The target is chloroperoxidase from Gigasporaceae.

Target sequence: MSAREWQAPGPNDKRSPCPFLNTLANHGYLPRSGENISKGQFNLDDLDQHNKIEHDVSLTRKDFYFGDNHTIDPELVDLLLKRNFNGKINEESFAKIHWIRYNNSKEFNPTLSYAIKQKLLSAGESVLLLNVIGGNTNLEIDIEKLDVFLKHERFPEGWRKPDKTVGMWSLLSGNSKKI

Starting minibinder sequence: SEEEIIKALKESVELEIEEFYELLDAADEDGDDEDSEEIKEAAKEFISFLEKLSDILDLIEKKEQ

Predicted structure:
């Protein structure tokens, strides 16, 4: 069994709001404990401070107000994947899910924190997923790959190198308007 | 390969760092109003995180060589 083989985190292992960091730990590229990152300078769960990197209206976790903002919520992942176009998640899919999630939080979370900071972080996350997990020429992600990555924090099989890297500015400038 | 995925992640992170620095510069040109200060604080905070992530990815690539 290789040192890079995927393993689910154990009950004492530390993880973060960032799926990429968690995946690296699950594959052993970072300590699987999630501790002593950068020679003990931090643990992955240090990033769980609300309204820093962790934020409301995330793709995979419940808002802070609802109690458990740390654990992957498979129902939230399924809600995102349902916004697919012919089996693909693209920039418009992310825009749709952010709208749906924002409206739900606006109605039910009296402590909602969703301003320019959270919008920028959400845009950056979507761009990272499109650039890294997409693995194709069309800036879109097969729902099967995204399902594996977000639900298990595991690198998907069948990955191919993307042809180009997209900037966050494309998403902020309203790329969904490219008609 | 996973090594190529990690490289793709680093490239995307580095592009975002550049873009947040551009945002910071643009916000400085707009002056001191509350919206500009919120944008500047967000940009600085995200740059700090993204640079930490980039450093982690550099260490991983170095160990895999």
């Amino acid at each position: 069994m290789s040192a890079r083989e995927w393993q689910a985190p154990g009950p004492n292992d530390k993880r973060s709001p960032c799926p990429f960091l968690n995946t690296l730990a699950n594959h052993g590229y970072l300590p699987r404990s999630g501790e002593n990152i950068s020679k003990g300078q931090f643990n992955l769960d240090d990033l769980d401070q609300h309204n820093k990197i962790e934020h409301d209206v995330s793709l995979t976790r419940k808002d802070f107000y609802f109690g458990d903002n740390h654990t992957i919520d498979p129902e939230l992942v399924d809600l995102l994947l349902k916004r697919n176009f012919n089996g693909k998640i693209n920039e418009e899919s992310f825009a749709k899910i952010h709208w749906i999630r924002y409206n739900n939080s606006k109605e039910f979370n009296p402590t909602l924190s969703y301003a320019i900071k959270q919008k920028l972080l959400s845009a950056g996350e979507s761009v990272l997923l499109l650039n890294v997990i997409g693995g194709n020429t069309n800036l879109e992600i097969d729902i099967e790959k995204l399902d594996v990555f977000l639900k298990h924090e595991r690198f998907p099989e069948g990955w191919r190198k993307p042809d180009k890297t997209v900037g966050m500015w494309s998403l902020l400038s309203g790329n969904s308007k490219k008609i | 390969s996973e090594e190529e995925i990690i490289k793709a992640l680093k490239e995307s992170v580095e592009l975002e760092i550049e873009e947040f620095y551009e945002l910071l510069d643009a916000a400085d040109e707009d002056g001191d109003d509350e919206d500009s200060e919120e944008i500047k604080e967000a940009a600085k905070e995200f740059i700090s995180f993204l640079e930490k992530l980039s450093d982690i990815l550099d260490l991983i690539e170095k160990k895999e060589q």

All structures and outcomes here are computed predictions, and none has been confirmed by experiment.

## Variant 1: I5->M

Variant I5->M is predicted to bind about as well as the starting design. In the binder's first helix, I5 rests against the target's F155 and W159. Methionine keeps these contacts and also reaches V132 and P156, but the extra reach brings no clear benefit. The starting design remains the reference.

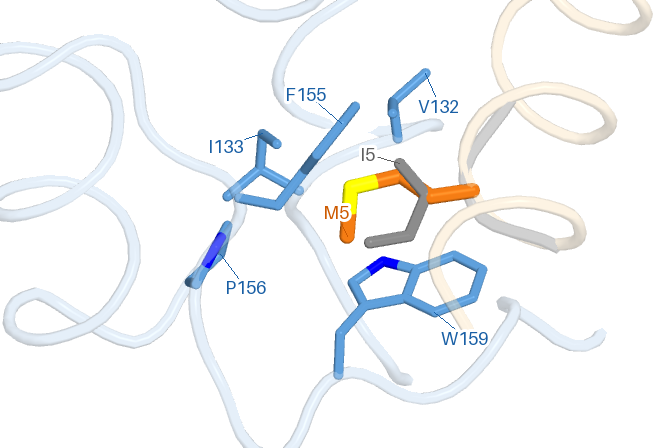
I5->M beside target V132, F155, P156 and W159, with the old side chain gray, the new one orange and target residues blue. Throughout, dashed lines are the polar contacts of just the one model drawn; only those that persist from model to model count as bonds in the text.

## Variant 2: I5->Y/I39->S

Introducing I5->Y/I39->S lowers predicted affinity. Tyrosine keeps the contacts with target F155 and W159 and adds V132, while serine, in the second helix, nearly loses the contact I39 makes with target I116. Either a bulky ring or the lost nonpolar packing could be responsible, and neither replacement is kept.

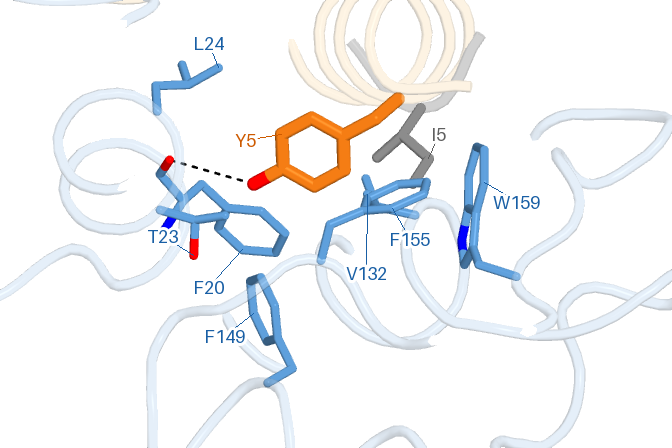
I5->Y with nearby target residues, including V132, F155 and W159.

## Variant 3: E19->R

For the E19->R variant, modelled binding strength holds steady. Binder E19 lies along target G167, M168 and W169 and hydrogen-bonds to the M168 backbone, whereas arginine only grazes W169. The glutamate's contacts therefore seem dispensable, though the reference retains it.

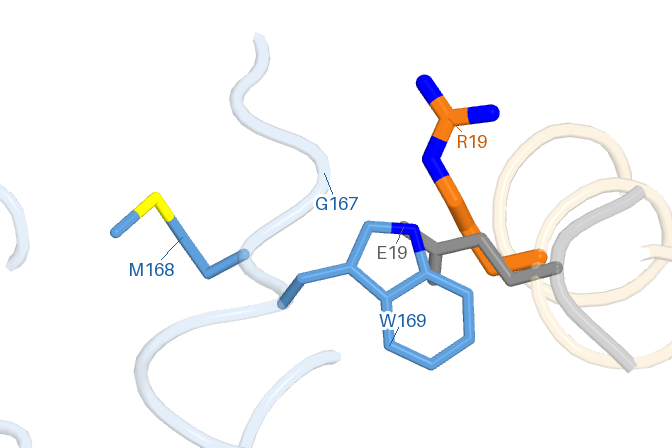
E19->R beside target G167, M168 and W169.

## Variant 4: E19->R/F46->M

Variant E19->R/F46->M is modelled as equivalent to the reference, which stays unchanged. Arginine here leans on target W169. In the second helix, F46 touches target K117, L120 and L121, and methionine retains only L121. The interface appears to tolerate thinner packing at both positions.

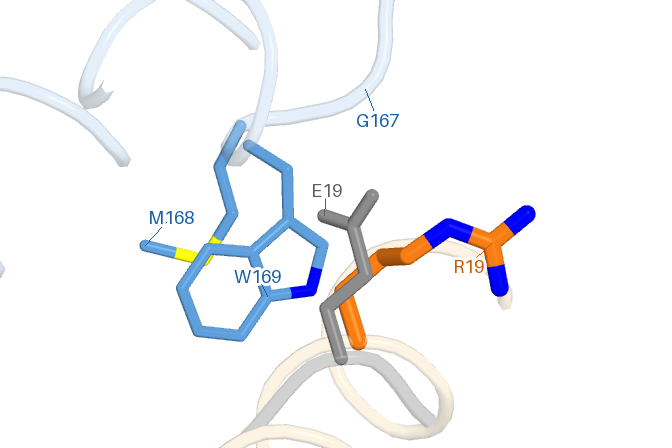
E19->R with target residues G167 through W169.

## Variant 5: A8->V/F20->L

Introducing A8->V/F20->L raises predicted affinity. Binder A8 touches only target W159, while valine also meets V132 and P162. At binder position 20, leucine keeps the contact with target M168 and gives up L120. Fuller nonpolar packing at 8 or an easier fit at 20 could help, but their effects are not separated. This variant becomes the reference.

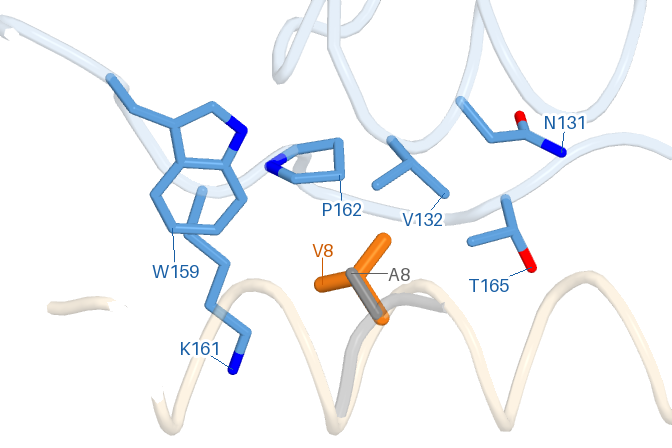
A8->V among target residues including V132, W159 and P162.

## Variant 6: L15->Y

For the L15->Y variant, predicted binding strength is essentially unchanged. Binder L15 lies against the target loop at V166 and G167, and tyrosine extends that contact to T165. The loop seems to accept a ring without rewarding it, so leucine stays.

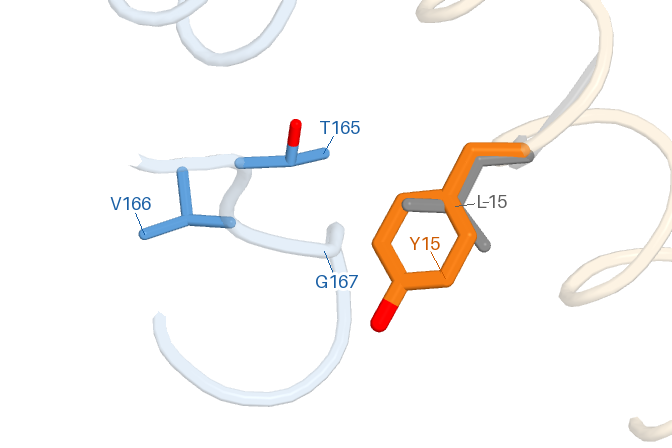
L15->Y along target T165, V166 and G167.

## Variant 7: E19->I/A43->W

Variant E19->I/A43->W is predicted to be a weaker binder and is set aside. Isoleucine touches only target M168 and cannot make the glutamate's side-chain hydrogen bond. Tryptophan presses on target L120, which A43 hardly reaches, while binder L23 loses L120 and binder L20 loses M168. Since arginine is tolerated at 19, crowding by tryptophan is plausible, but isoleucine could also contribute.

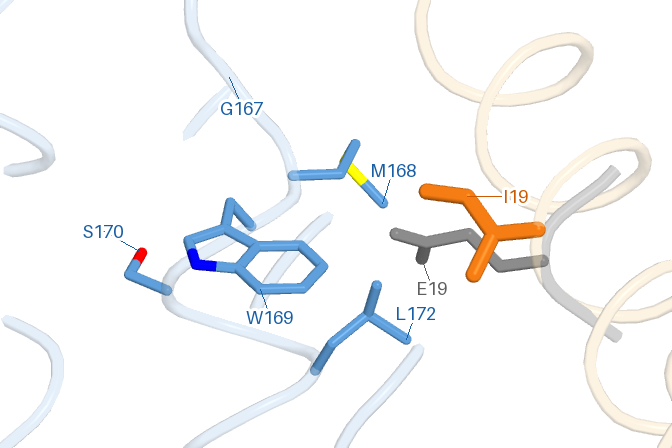
E19->I near target G167, M168, W169 and S170.

## Variant 8: I5->Y

Introducing I5->Y alone reduces computed affinity, so isoleucine stays. Tyrosine again adds target V132 to F155 and W159, but binder E2 loses its hydrogen bond to target H27. Given that flexible methionine is tolerated here, the rigid, polar-tipped ring probably fits poorly and shifts the start of the helix. It may also explain the loss in variant 2.

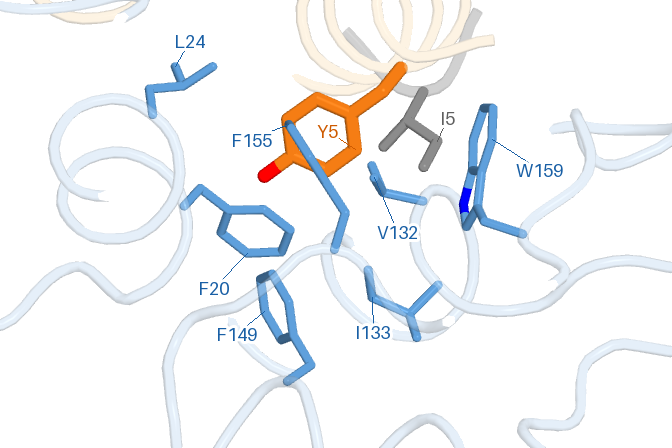
I5->Y among target residues including F20, V132, F155 and W159.

## Variant 9: F46->M

For the F46->M variant, the expected strength of binding persists. In the current reference, F46 covers target L120, L121 and G124, and methionine keeps the leucine contacts. A sizeable nonpolar side chain appears sufficient here, aromatic or not. F46 is retained.

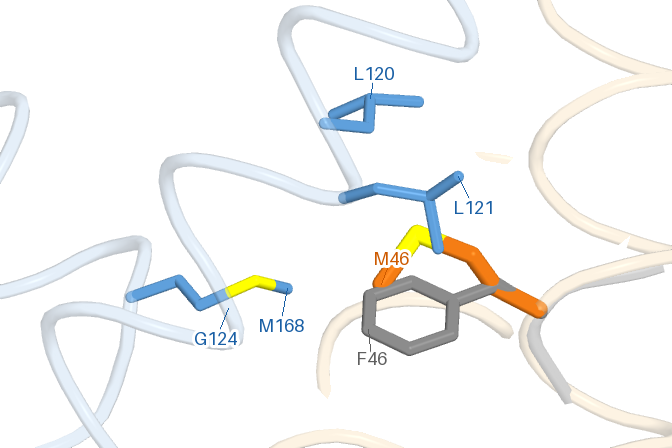
F46->M facing target L120, L121, G124 and M168.

## Variant 10: E2->R/E4->Q

Variant E2->R/E4->Q matches the reference in predicted binding and is not adopted. Arginine preserves the hydrogen bond to target H27 and the packing against Y29 and F155, losing the hydrogen bond to Y29. Glutamine sits against target W159 as E4 does. Negative charge seems unnecessary at this end of the binder.

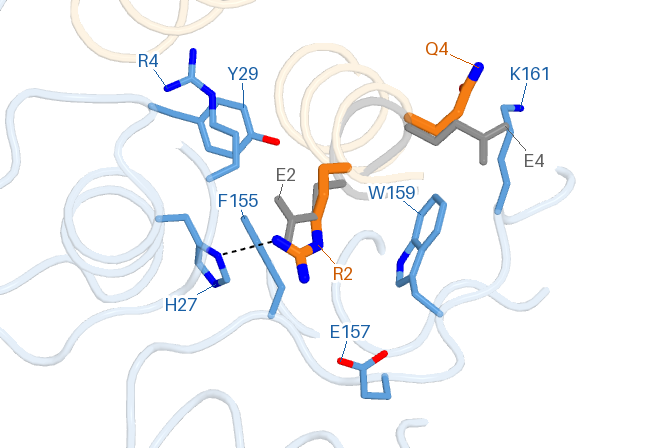
E2->R/E4->Q near target H27, Y29, F155 and W159.

## Variant 11: V13->T/E45->S

Introducing V13->T/E45->S leaves predicted affinity about the same. Binder position 13 only brushes target L128 with either side chain. Serine at 45 trades salt bridges with the target's K52 and K117 for a hydrogen bond to K117. Those charge pairs may contribute little, as is common where water competes for them. The reference stands.

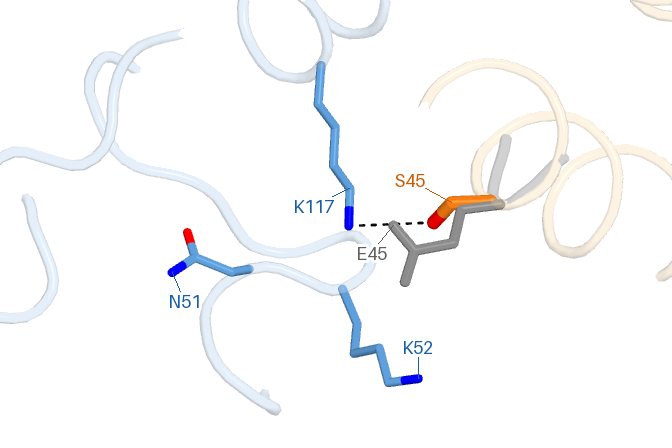
E45->S near target N51, K52 and K117.

## Variant 12: V8->S

For the V8->S variant, modelled binding strength changes little. Serine keeps target W159 but loses V132 and P162, while binder E11 gains a salt bridge to target K161. That pairing may compensate, or valine's packing may matter little, so the gain in variant 5 cannot be assigned to valine. V8 stays in the reference.

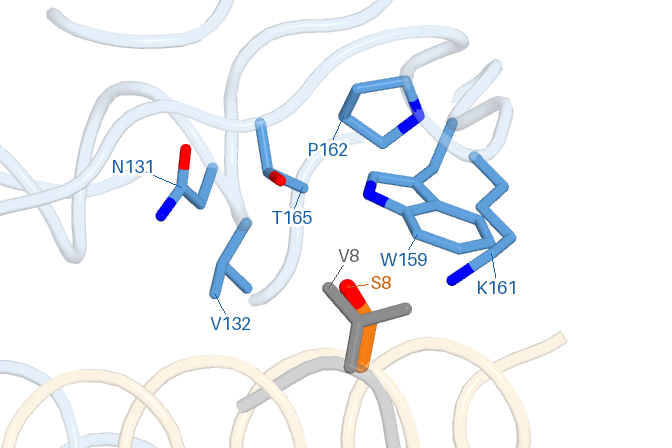
V8->S near target V132, W159, K161 and P162.

## Variant 13: L23->R/E64->L

Variant L23->R/E64->L is computed to be on a par with the reference and is not kept. At the binder's position 23, contact moves from target L120 to W169. Near its C-terminus, leucine retains target Y29 but forfeits the salt bridge between E64 and target R4. Neither lost interaction looks essential, although opposing effects could cancel.

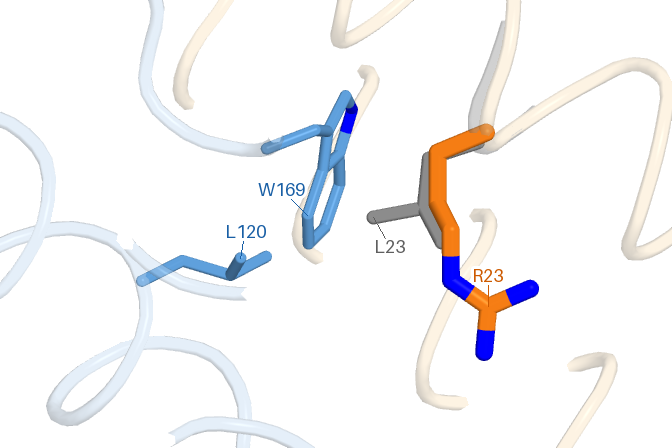
L23->R beside target L120 and W169.

## Variant 14: S12->Q

Introducing S12->Q has no clear effect on predicted affinity. Binder S12 hydrogen-bonds to target N131. The longer glutamine instead bonds to the backbone of target V166 and touches L128, N131 and V132. Exchanging one polar partner for another may be an even trade, and serine remains.

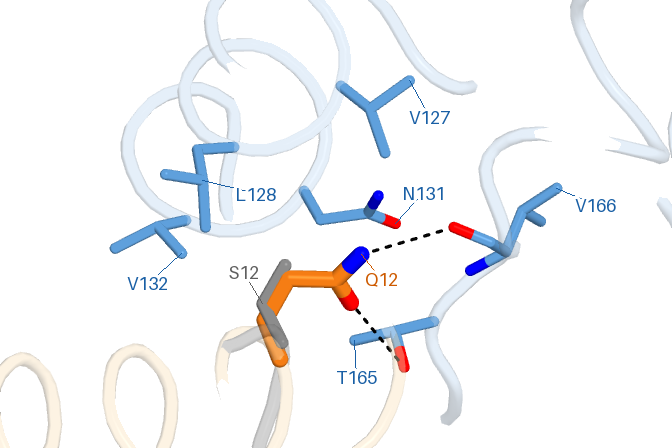
S12->Q among target L128, N131, V132 and V166.

## Variant 15: E19->K

For the E19->K variant, computed binding strength stays level. Lysine lies against target G167 and W169, without the glutamate's packing and hydrogen bond at M168. Together with arginine, this suggests that a long, flexible side chain of either charge suits the position. E19 is retained.

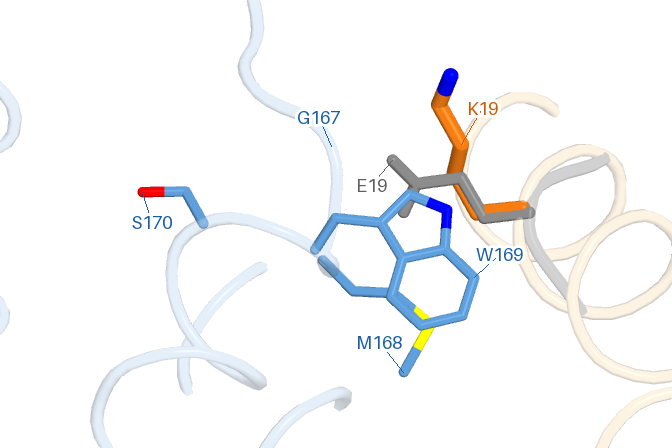
E19->K beside target G167, M168, W169 and S170.

## Variant 16: E16->L

Variant E16->L is predicted to be an improved binder and becomes the reference. In the middle of the first helix, leucine meets the same target residues as glutamate: G124, L128 and M168. The likely difference is chemical. This patch offers a carboxylate no charged partner to repay the cost of shedding water, whereas leucine buries favorably against it.

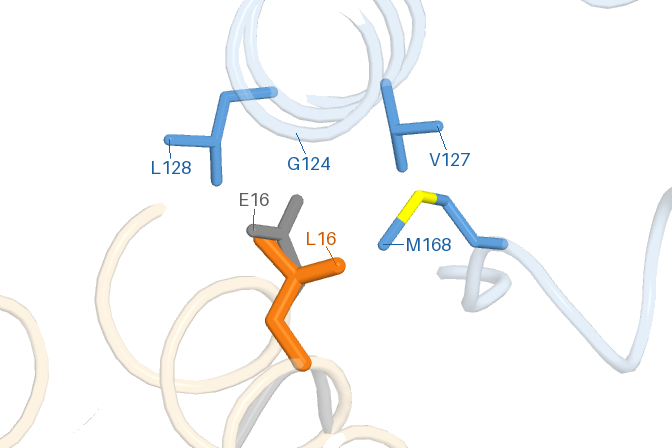
E16->L against target G124, V127, L128 and M168.

## Variant 17: E4->D/F49->H

Introducing E4->D/F49->H decreases predicted affinity. Aspartate maintains the contact with target W159. In the second helix, F49 nestles among target C18, L21, L47 and I53, and histidine keeps only I53. A smaller, polar ring in this hydrophobic pocket is the likelier cause, though it is not tested alone. Both replacements are dropped.

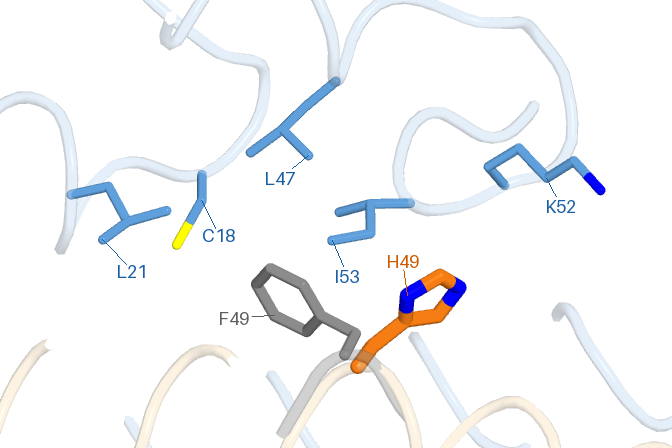
F49->H among target C18, L21, L47 and I53.

## Variant 18: I5->M/S12->Q

For the I5->M/S12->Q variant, predicted binding strength remains comparable to the reference. Methionine touches target F155 and W159, as isoleucine does. Glutamine keeps the hydrogen bond to target N131 and adds V132, while binder V8 loses target P162. Each replacement is neutral alone, and combining them gives no reason to change the reference.

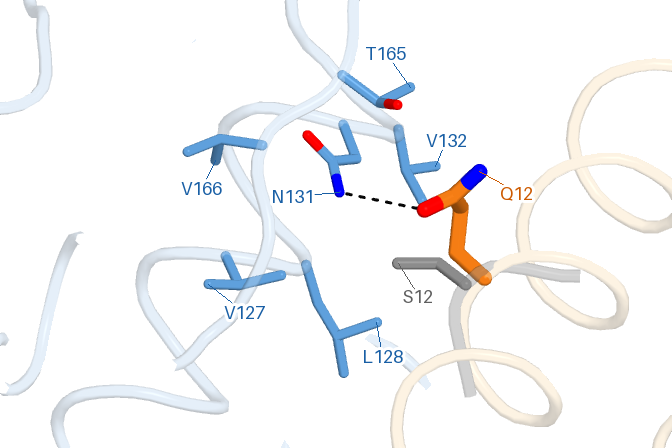
S12->Q near target L128, N131, V132 and V166.

## The resulting design

The best design is variant 16, which carries A8->V/F20->L/E16->L. It is predicted to bind far better than the starting design, with a confidently modelled interface.

Final sequence: SEEEIIKVLKESVELLIEELYELLDAADEDGDDEDSEEIKEAAKEFISFLEKLSDILDLIEKKEQ

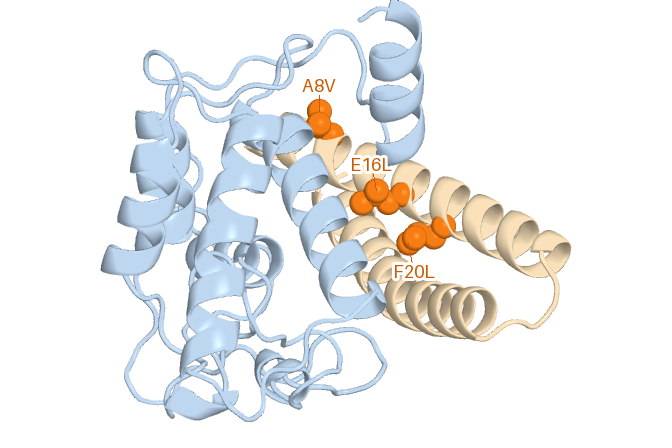
The final complex, with the target pale blue, the binder pale orange and side chains that differ from the start as orange spheres.

## What the target wants

The predictions favor two helices presenting well-fitted nonpolar side chains. The clearest evidence is at binder position 16, where leucine outperforms glutamate against target G124, L128 and M168. Valine at 8 and leucine at 20 are favored as a pair, although serine also serves at 8. Position 5 accepts isoleucine or methionine against target F155 and W159.

On the second helix, the models support phenylalanine or methionine at 46, against target L120 and L121, and probably phenylalanine at 49, in the pocket around target L21, L47 and I53. Binder I6, L9, L53, I56 and I60 supply further hydrophobic packing, but they are never varied, so their preferences are unknown.

The polar contacts look more forgiving. Binder position 12 takes serine or glutamine, position 19 takes long side chains of either charge, and the salt bridges from 45 and 64 appear expendable.

The predictions argue against tyrosine at 5 and a return to glutamate at 16. Histidine at 49 and tryptophan at 43 are suspect, while serine at 39 and isoleucine at 19 remain unresolved, since each appears only in a paired replacement. Extra contacts alone do not reliably raise predicted affinity, and matching a side chain's shape and polarity to the target surface appears to matter more.